# Fitting a minibinder to the helix and exposed strand of HypA

This site poses a mixed chemical problem. An exposed strand offers backbone groups for hydrogen bonding, while the helix beside it sets hydrophobic surface among charged and polar side chains. The target is the hydrogenase maturation factor HypA from Nguyenibacter vanlangensis, and the binder has 72 residues.

Target sequence: MHEMSLAENLLALIEEESRKQGFRCVHTVTVAIGVLGPVEPMALQFCFAAVARGTLAHKARLQIETVPANGFCPDCGYTGSVTEWHQDCPRCALANLVVTGGDDFFLTGLEVI

Starting binder: GKYKKTVLLVYVDENGNIEDFELVYEEEVEAENEEEAEEARKELEEIREEIKKEYGGKAKVMPLWIKPLEEN

Predicted starting complex, target first:
Amino acid sequence: MHEMSLAENLLALIEEESRKQGFRCVHTVTVAIGVLGPVEPMALQFCFAAVARGTLAHKARLQIETVPANGFCPDCGYTGSVTEWHQDCPRCALANLVVTGGDDFFLTGLEVI
Amino acid sequence: GKYKKTVLLVYVDENGNIEDFELVYEEEVEAENEEEAEEARKELEEIREEIKKEYGGKAKVMPLWIKPLEEN
């Protein structure tokens, strides 16, 4: 399950940052999930709560933000946000939009004690 | 308050498991209000994009904003 593996990786990152930064308790974890990626937010919430038991992130609030992809049309120069794979260019209607990003996962914020 | 802007390099194997991570940017930031903190947080993405030019083919470049909570 992608979400379980991500939750385990997220906890590993948090624990390493705790060693480096010196915090001992995590109150809030903020992640950014690409809108085009395979991660389901509700499943990630559940998996993270499970892996965080008995750790410095026990009962930490997981805040999930979705991030759109970027699109560029080489024919008309349009740039803008994209929320679907294979989206037509909204300006010229050609099926040539170059899509970047939108499929990554990031740990973007921690509120710590 | 005091915040930290960080950028991590995260090295993953072919299955997506984390093999290693490395802190490559760290800056402590003082912000007087939420608007200043949000601006500093947005600047972190620009820093991440610059670092991504050098390392993006080898590692996931992950921006991390750390907010210490005060205990009172």

All structures and outcomes here are computed predictions, not laboratory measurements. Each variant is built on the working design, the best one so far, and compared with it. Residues belong to the binder unless marked as the target's.

## Loops and the pairing strand

The first replacement is Ile18 to Leu, in a loop resting against target Asn9 and Leu13. Its predicted binding is judged equivalent to that of the starting design, so Ile stays. Leu gains a backbone hydrogen bond to target Asn9 but leaves target Leu13, plausibly an even trade.

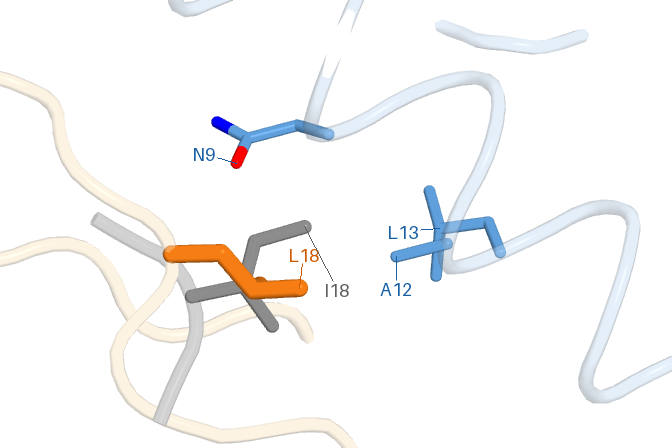
Ile18 to Leu, with the old side chain gray, the new one orange, and target Asn9, Ala12 and Leu13 blue. Throughout, dashed lines are the polar contacts of just the one model drawn; the text goes by what most predictions agree on, which may be fewer bonds.

Lys67 to Arg sits in strand 3, where Lys pairs its backbone with target Leu110 and Val112 and leans on target Glu111. The modelled hold is neither tighter nor looser, and Lys remains. Arg adds a salt bridge to target Glu111 while Leu8 loses target Glu17. An ion pair competing with water may be worth little.

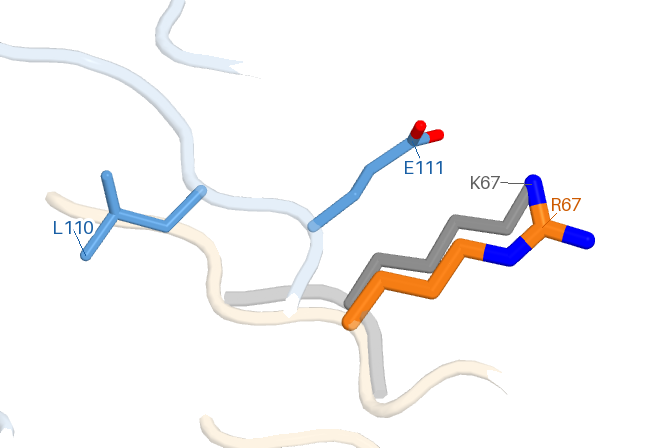
Lys67 to Arg beside target Leu110 and Glu111.

Met62 to Ile comes with Trp65 to Asp, both in strand 3. Met lies against target Leu13, Phe106 and Leu107, and Trp pairs its backbone with target Thr108 and Leu110. Swap both in and the binder is predicted to end up weaker, so neither is kept. The new residues cannot be placed reliably. Ile's shorter reach or Asp's poor suitability for strands could be responsible.

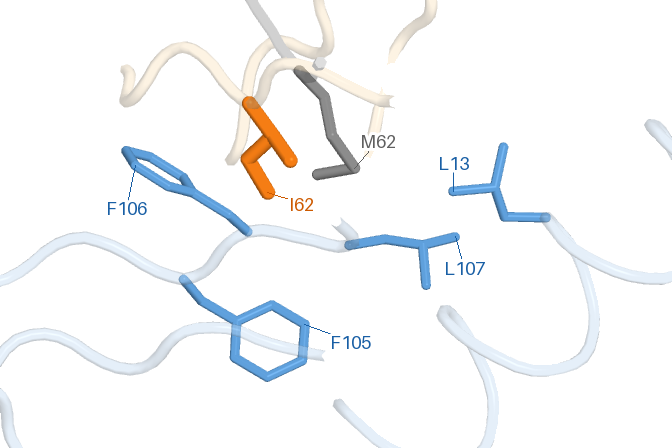
Met62 to Ile with target Leu13, Phe105, Phe106 and Leu107.

The next variant combines Leu23 to Thr, Asn33 to Ser and Trp65 to Leu. Leu23, in strand 2, grazes target Lys20 and Gln21, loop residue Asn33 has no lasting contact, and Trp65 pairs with the target strand. Interaction is expected to be favored, and all three enter the working design. Thr23 hydrogen-bonds to target Lys20, Ser33 stays unengaged, and Leu65 preserves the pairing. The new bond may help, but no replacement is tested alone.

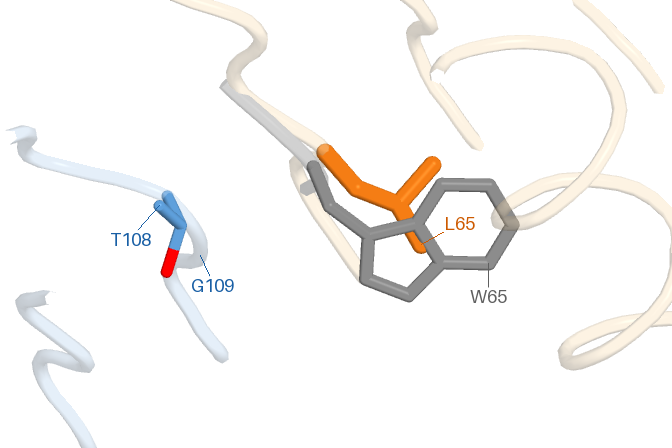
Trp65 to Leu beside target Thr108 and Gly109.

Glu71 to Asp shortens a residue in the terminal loop that brushes target Ile113. Computed binding is judged level with the working design, so Glu stays. Asp makes no persistent contact, suggesting that this light touch contributes little.

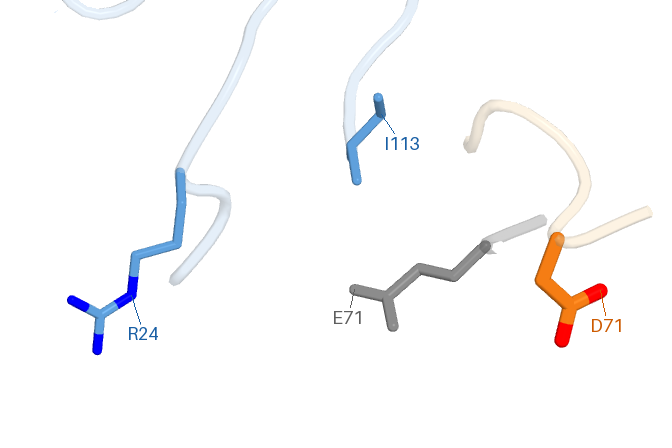
Glu71 to Asp near target Arg24 and Ile113.

## Strand 2 and the target helix

Glu26 to Val replaces a hydrogen-bond partner of target Gln21. The predicted effect is a tighter hold, and Val is carried forward. Val only skims that glutamine, but Lys4 now bonds to the glutamine's backbone and Thr23 to target Glu17, which Leu64 stops touching. Val may steady the strand, and shedding negative charge near the helix's glutamates may also help.

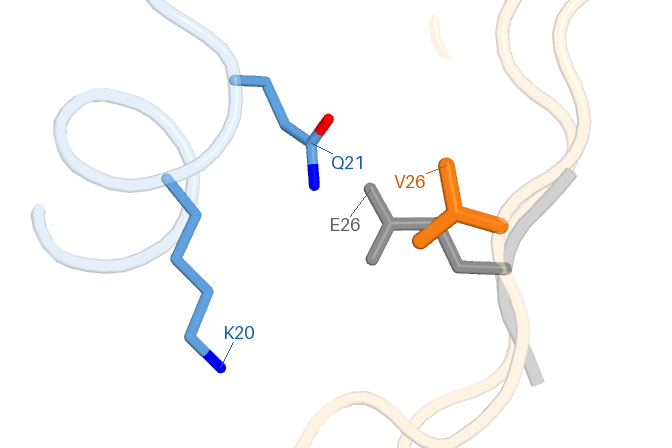
Glu26 to Val near target Lys20 and Gln21.

Phe21 to Ile alters a side chain lying across target Leu13 and Glu16. With Ile in place, the binder comes out stronger in the prediction and becomes the working design. Ile keeps both contacts and adds a backbone hydrogen bond to target Lys20. Val10 meets target Leu13 and Gly16 bonds to target Asn9, while Lys60 releases target Asp104, Phe105 and Phe106. The smaller side chain probably lets the sheet settle toward the target helix.

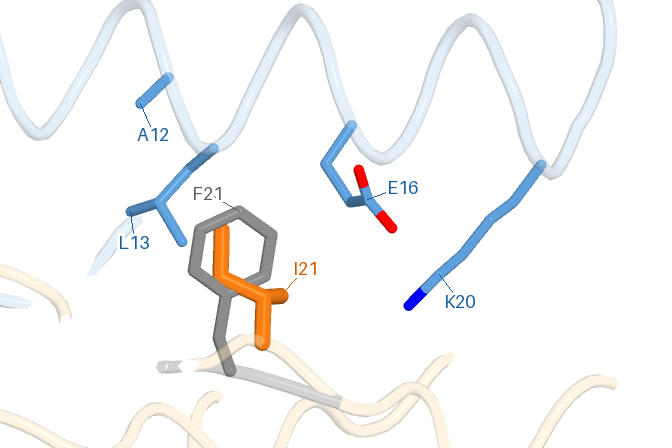
Phe21 to Ile with target Ala12, Leu13, Glu16 and Lys20.

Glu22 to Gln neutralizes a residue in glancing contact with target Lys20. Interaction is expected to be unaffected, so Glu remains. Gln is just as peripheral, and Ile66 loses target Gln21. This charge appears to matter little.

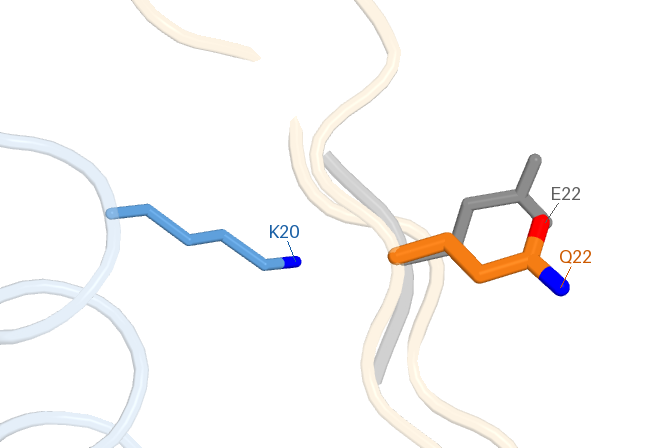
Glu22 to Gln near target Lys20.

## The binder's helix and sheet

Arg41 to His changes a helix residue that hydrogen-bonds to the backbone of target Thr108. Against the working design, predicted binding is judged far worse, and Arg stays. His has no stable target contact. Lys4 loses its bond to the backbone of target Gln21, Ile66 leaves that residue, and Thr23 loses its bond to target Glu17. New contacts from Arg48 and Lys60 around target Phe106 do not compensate. Arg's long reach seems to anchor the binder against the target strand.

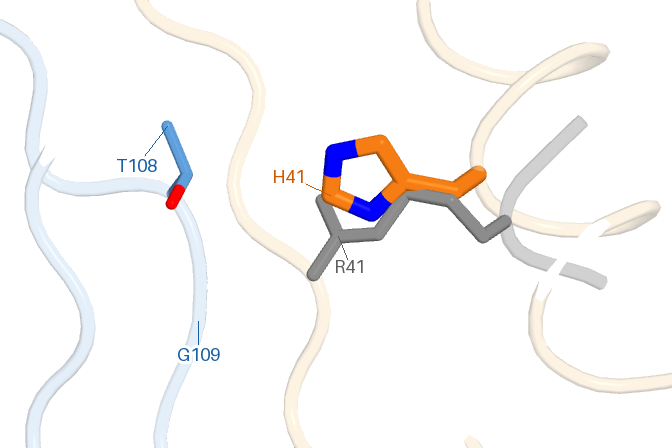
Arg41 to His beside target Thr108 and Gly109.

Asp20 to Lys, at a strand 2 position with no regular target partner, accompanies Pro63 to Ala, where strand 3 brushes target Leu107 and Thr108. The modelled hold is about the same, and neither is adopted. Both positions stay marginal, and a new bond from Lys60 to the backbone of target Phe105 brings no evident benefit.

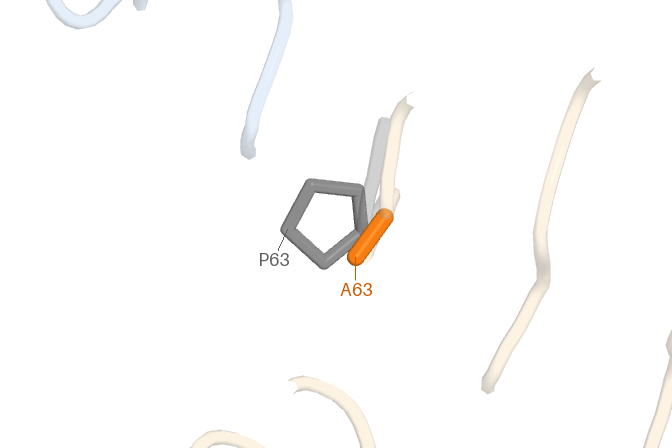
Pro63 to Ala, with no target residue near enough to draw.

Leu8 to Glu changes a strand 1 residue resting on target Glu17. Make this swap and the binder is predicted to be weaker, so Leu stays. Glu forms a salt bridge with target Lys20 but sits close to the like charge of target Glu17. Thr23 loses its bond to that glutamate and its packing against target Lys20, and Lys4 loses the backbone of target Gln21. Repulsion probably outweighs the new ion pair.

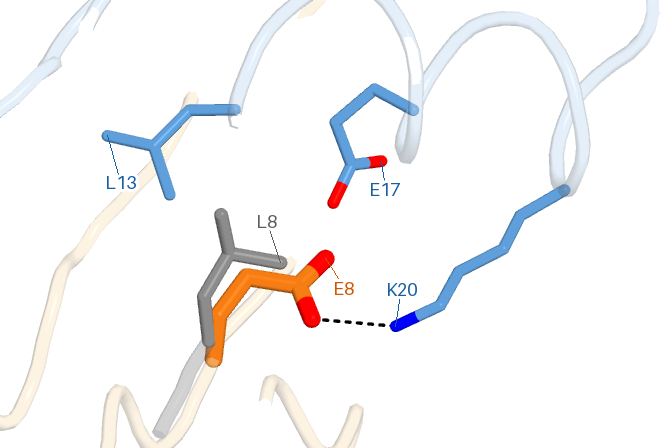
Leu8 to Glu among target Leu13, Glu17 and Lys20.

Arg41 to Lys is paired with Pro63 to Thr. Arg bonds to the backbone of target Thr108, while Pro skims target Leu107 and Thr108. Interaction is expected to be strongly disfavored, and both are dropped. Thr63 remains peripheral, Lys41 has no lasting contact, and Lys67 loses a salt bridge to target Glu111, although Lys60 bonds to the backbone of target Phe105. Together with the His variant, this suggests that position 41 needs Arg's guanidinium group rather than charge alone, though Thr63 may contribute.

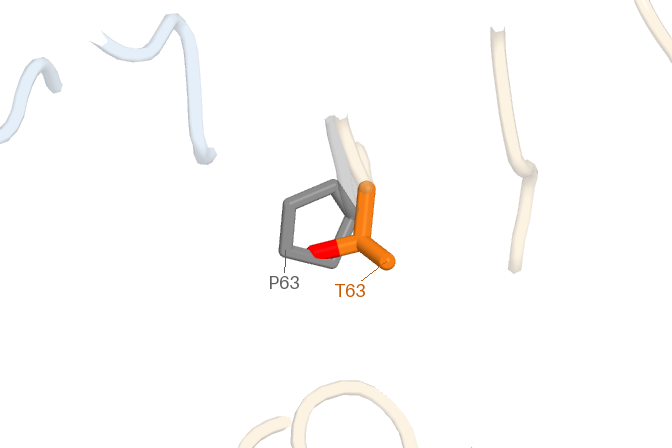
Pro63 to Thr, with no target residue within drawing distance.

## Strand 3 and the surrounding surface

Ile66 to Thr puts a hydroxyl where Ile touches target Gln21, Phe23 and Val112. Computed binding is judged comparable, so Ile stays. Thr keeps those contacts and hydrogen-bonds to target Gln21, but Lys4 loses its bonds there and Thr23 its bond to target Glu17. Gains and losses may cancel.

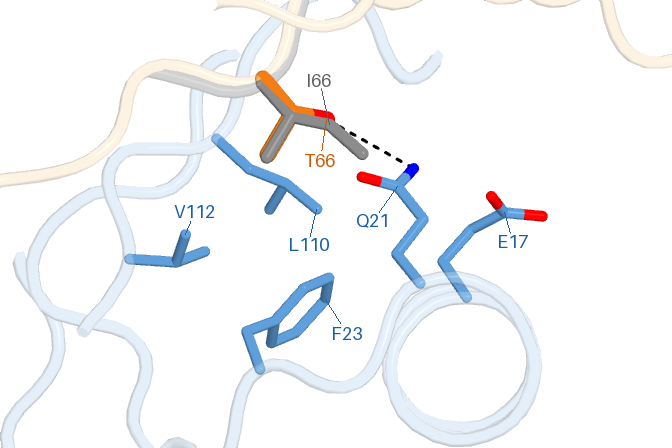
Ile66 to Thr with target Gln21, Phe23 and Val112.

Leu64 to Val comes with Pro68 to Val. Leu lies along target Leu107 through Leu110, and Pro grazes target Val112. The predicted hold tightens, and both join the working design. Each Val keeps its predecessor's contacts. Ile66 shifts from target Gln21 and Phe23 to target Leu110, Leu69 gains packing against target Val112, and Lys4 loses packing against target Gln21. Valine suits strands and may improve the pairing, but the two contributions cannot be separated.

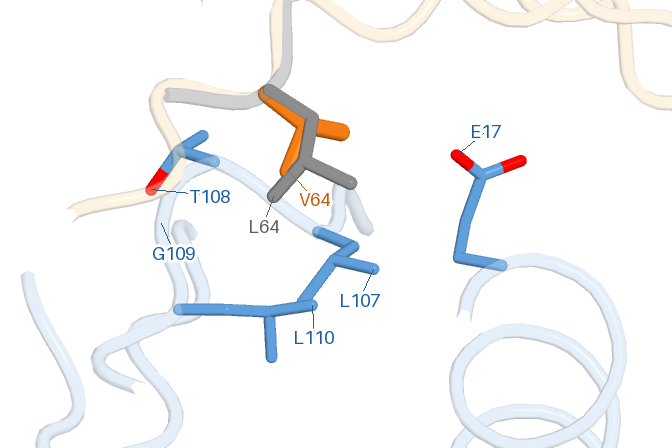
Leu64 to Val with target Glu17 and Leu107 through Leu110.

Lys42 to Arg involves a helix position with no sustained target contact. Swap in Arg and the binder is modelled to bind much like the working design, so Lys remains. Arg finds no partner either, which probably explains the result.

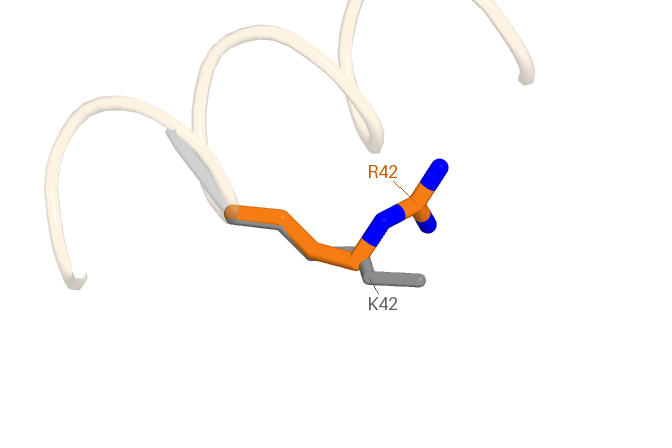
Lys42 to Arg, with no target residue close enough to show.

Thr6 to Val, at an unengaged strand 1 position, is combined with Pro63 to Ala, at the fringe of target Leu107 and Thr108. Interaction is expected to be essentially unchanged, and neither is kept. Ala stays at the fringe, and Val6 only brushes target Glu17 and Gln21. Lys4 and Lys60 regain contacts while Val64 loses target Thr108, apparently to little net effect.

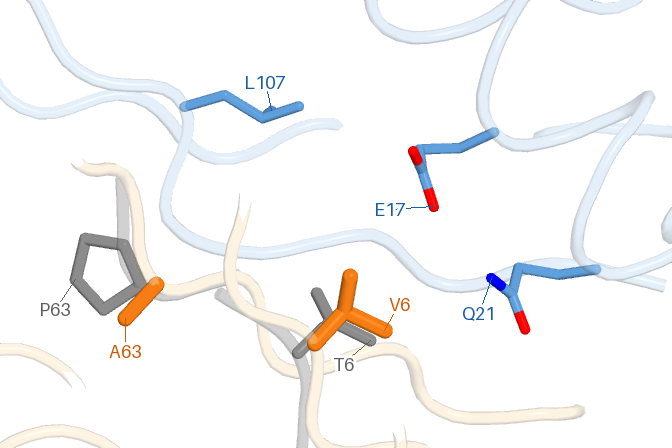
Pro63 to Ala and Thr6 to Val, with target Glu17, Gln21 and Leu107.

Another variant joins Ile18 to Val, Glu45 to Asp and Pro63 to Ala. Ile touches target Asn9 and Leu13, helix residue Glu45 has no steady partner, and Pro skims the target strand. Predicted binding is judged equivalent, leaving the working design as it is. Val18, like Leu earlier, trades target Leu13 for a backbone bond to target Asn9, and the other two gain no contacts.

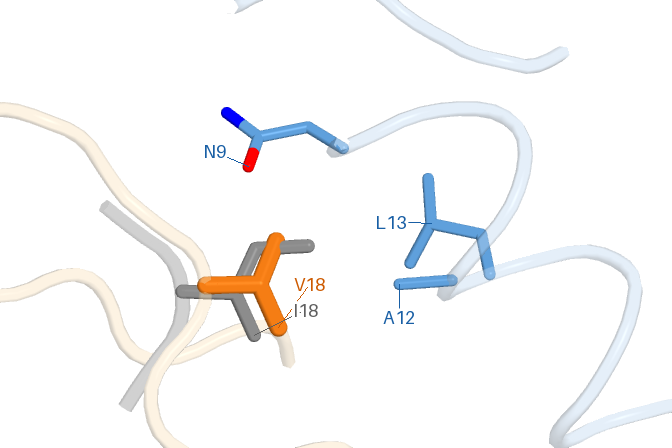
Ile18 to Val beside target Asn9, Ala12 and Leu13.

Val61 to Tyr and Val64 to Trp both enlarge strand 3 side chains. Val61 grazes target Phe106, and Val64 lies along target Leu107 through Leu110. The modelled hold is much looser, so both valines stay. Tyr remains marginal, while Trp reaches target Glu17 and leaves target Gly109 and Leu110. The bonds from Ile21 to target Lys20 and from Arg41 to target Thr108 disappear. Trp may wedge the surfaces apart, although it is not tested without Tyr.

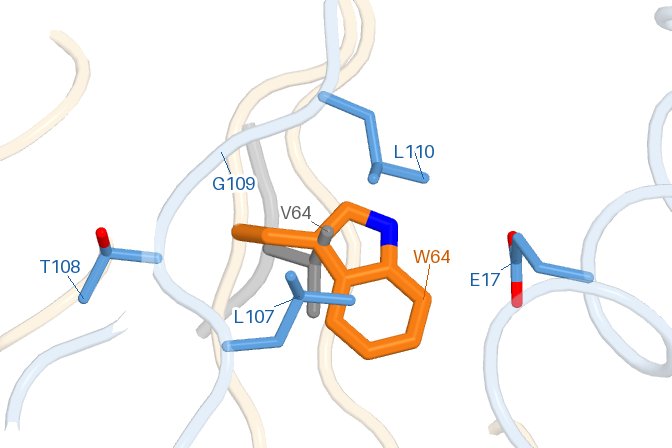
Val64 to Trp with target Glu17 and Leu107 through Leu110.

## The whole interface

The best design carries Phe21 to Ile, Leu23 to Thr, Glu26 to Val, Asn33 to Ser, Leu64 to Val, Trp65 to Leu and Pro68 to Val. Its predicted binding is far better than the starting binder's, and its interface is modelled with confidence.

Final sequence: GKYKKTVLLVYVDENGNIEDIETVYVEEVEAESEEEAEEARKELEEIREEIKKEYGGKAKVMPVLIKVLEEN

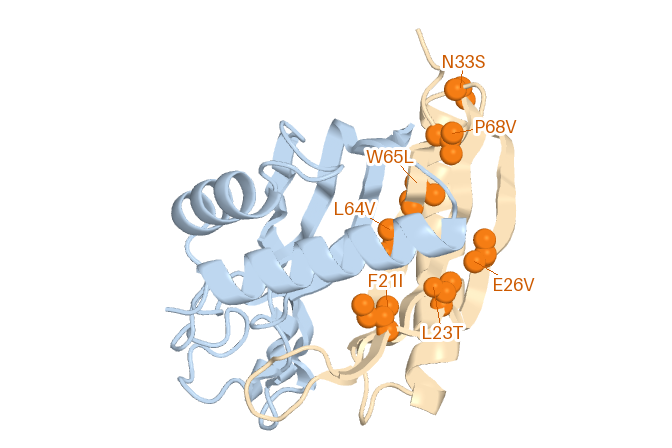
The final complex, with the target pale blue, the binder pale orange, and side chains that differ from the start as orange spheres.

Along the target strand, the predictions favor backbone pairing from binder positions 65, 67 and 69 to target Thr108, Leu110 and Val112, with Arg41 also bonding to the backbone of target Thr108. Met62 and a compact Val64 supply hydrophobic packing around target Leu107.

Along the target helix, they favor aliphatic side chains at 8 and 21 and Val over Glu at 26, with a small polar Thr23 bonding to target Glu17 and Lys20. Positions 18, 22, 42, 66, 67 and 71 tolerate the similar side chains tried. The predictions argue against shortening Arg41, placing an acid at 8 beside target Glu17, combining Ile62 with Asp65, or putting large aromatics at 61 and 64 together.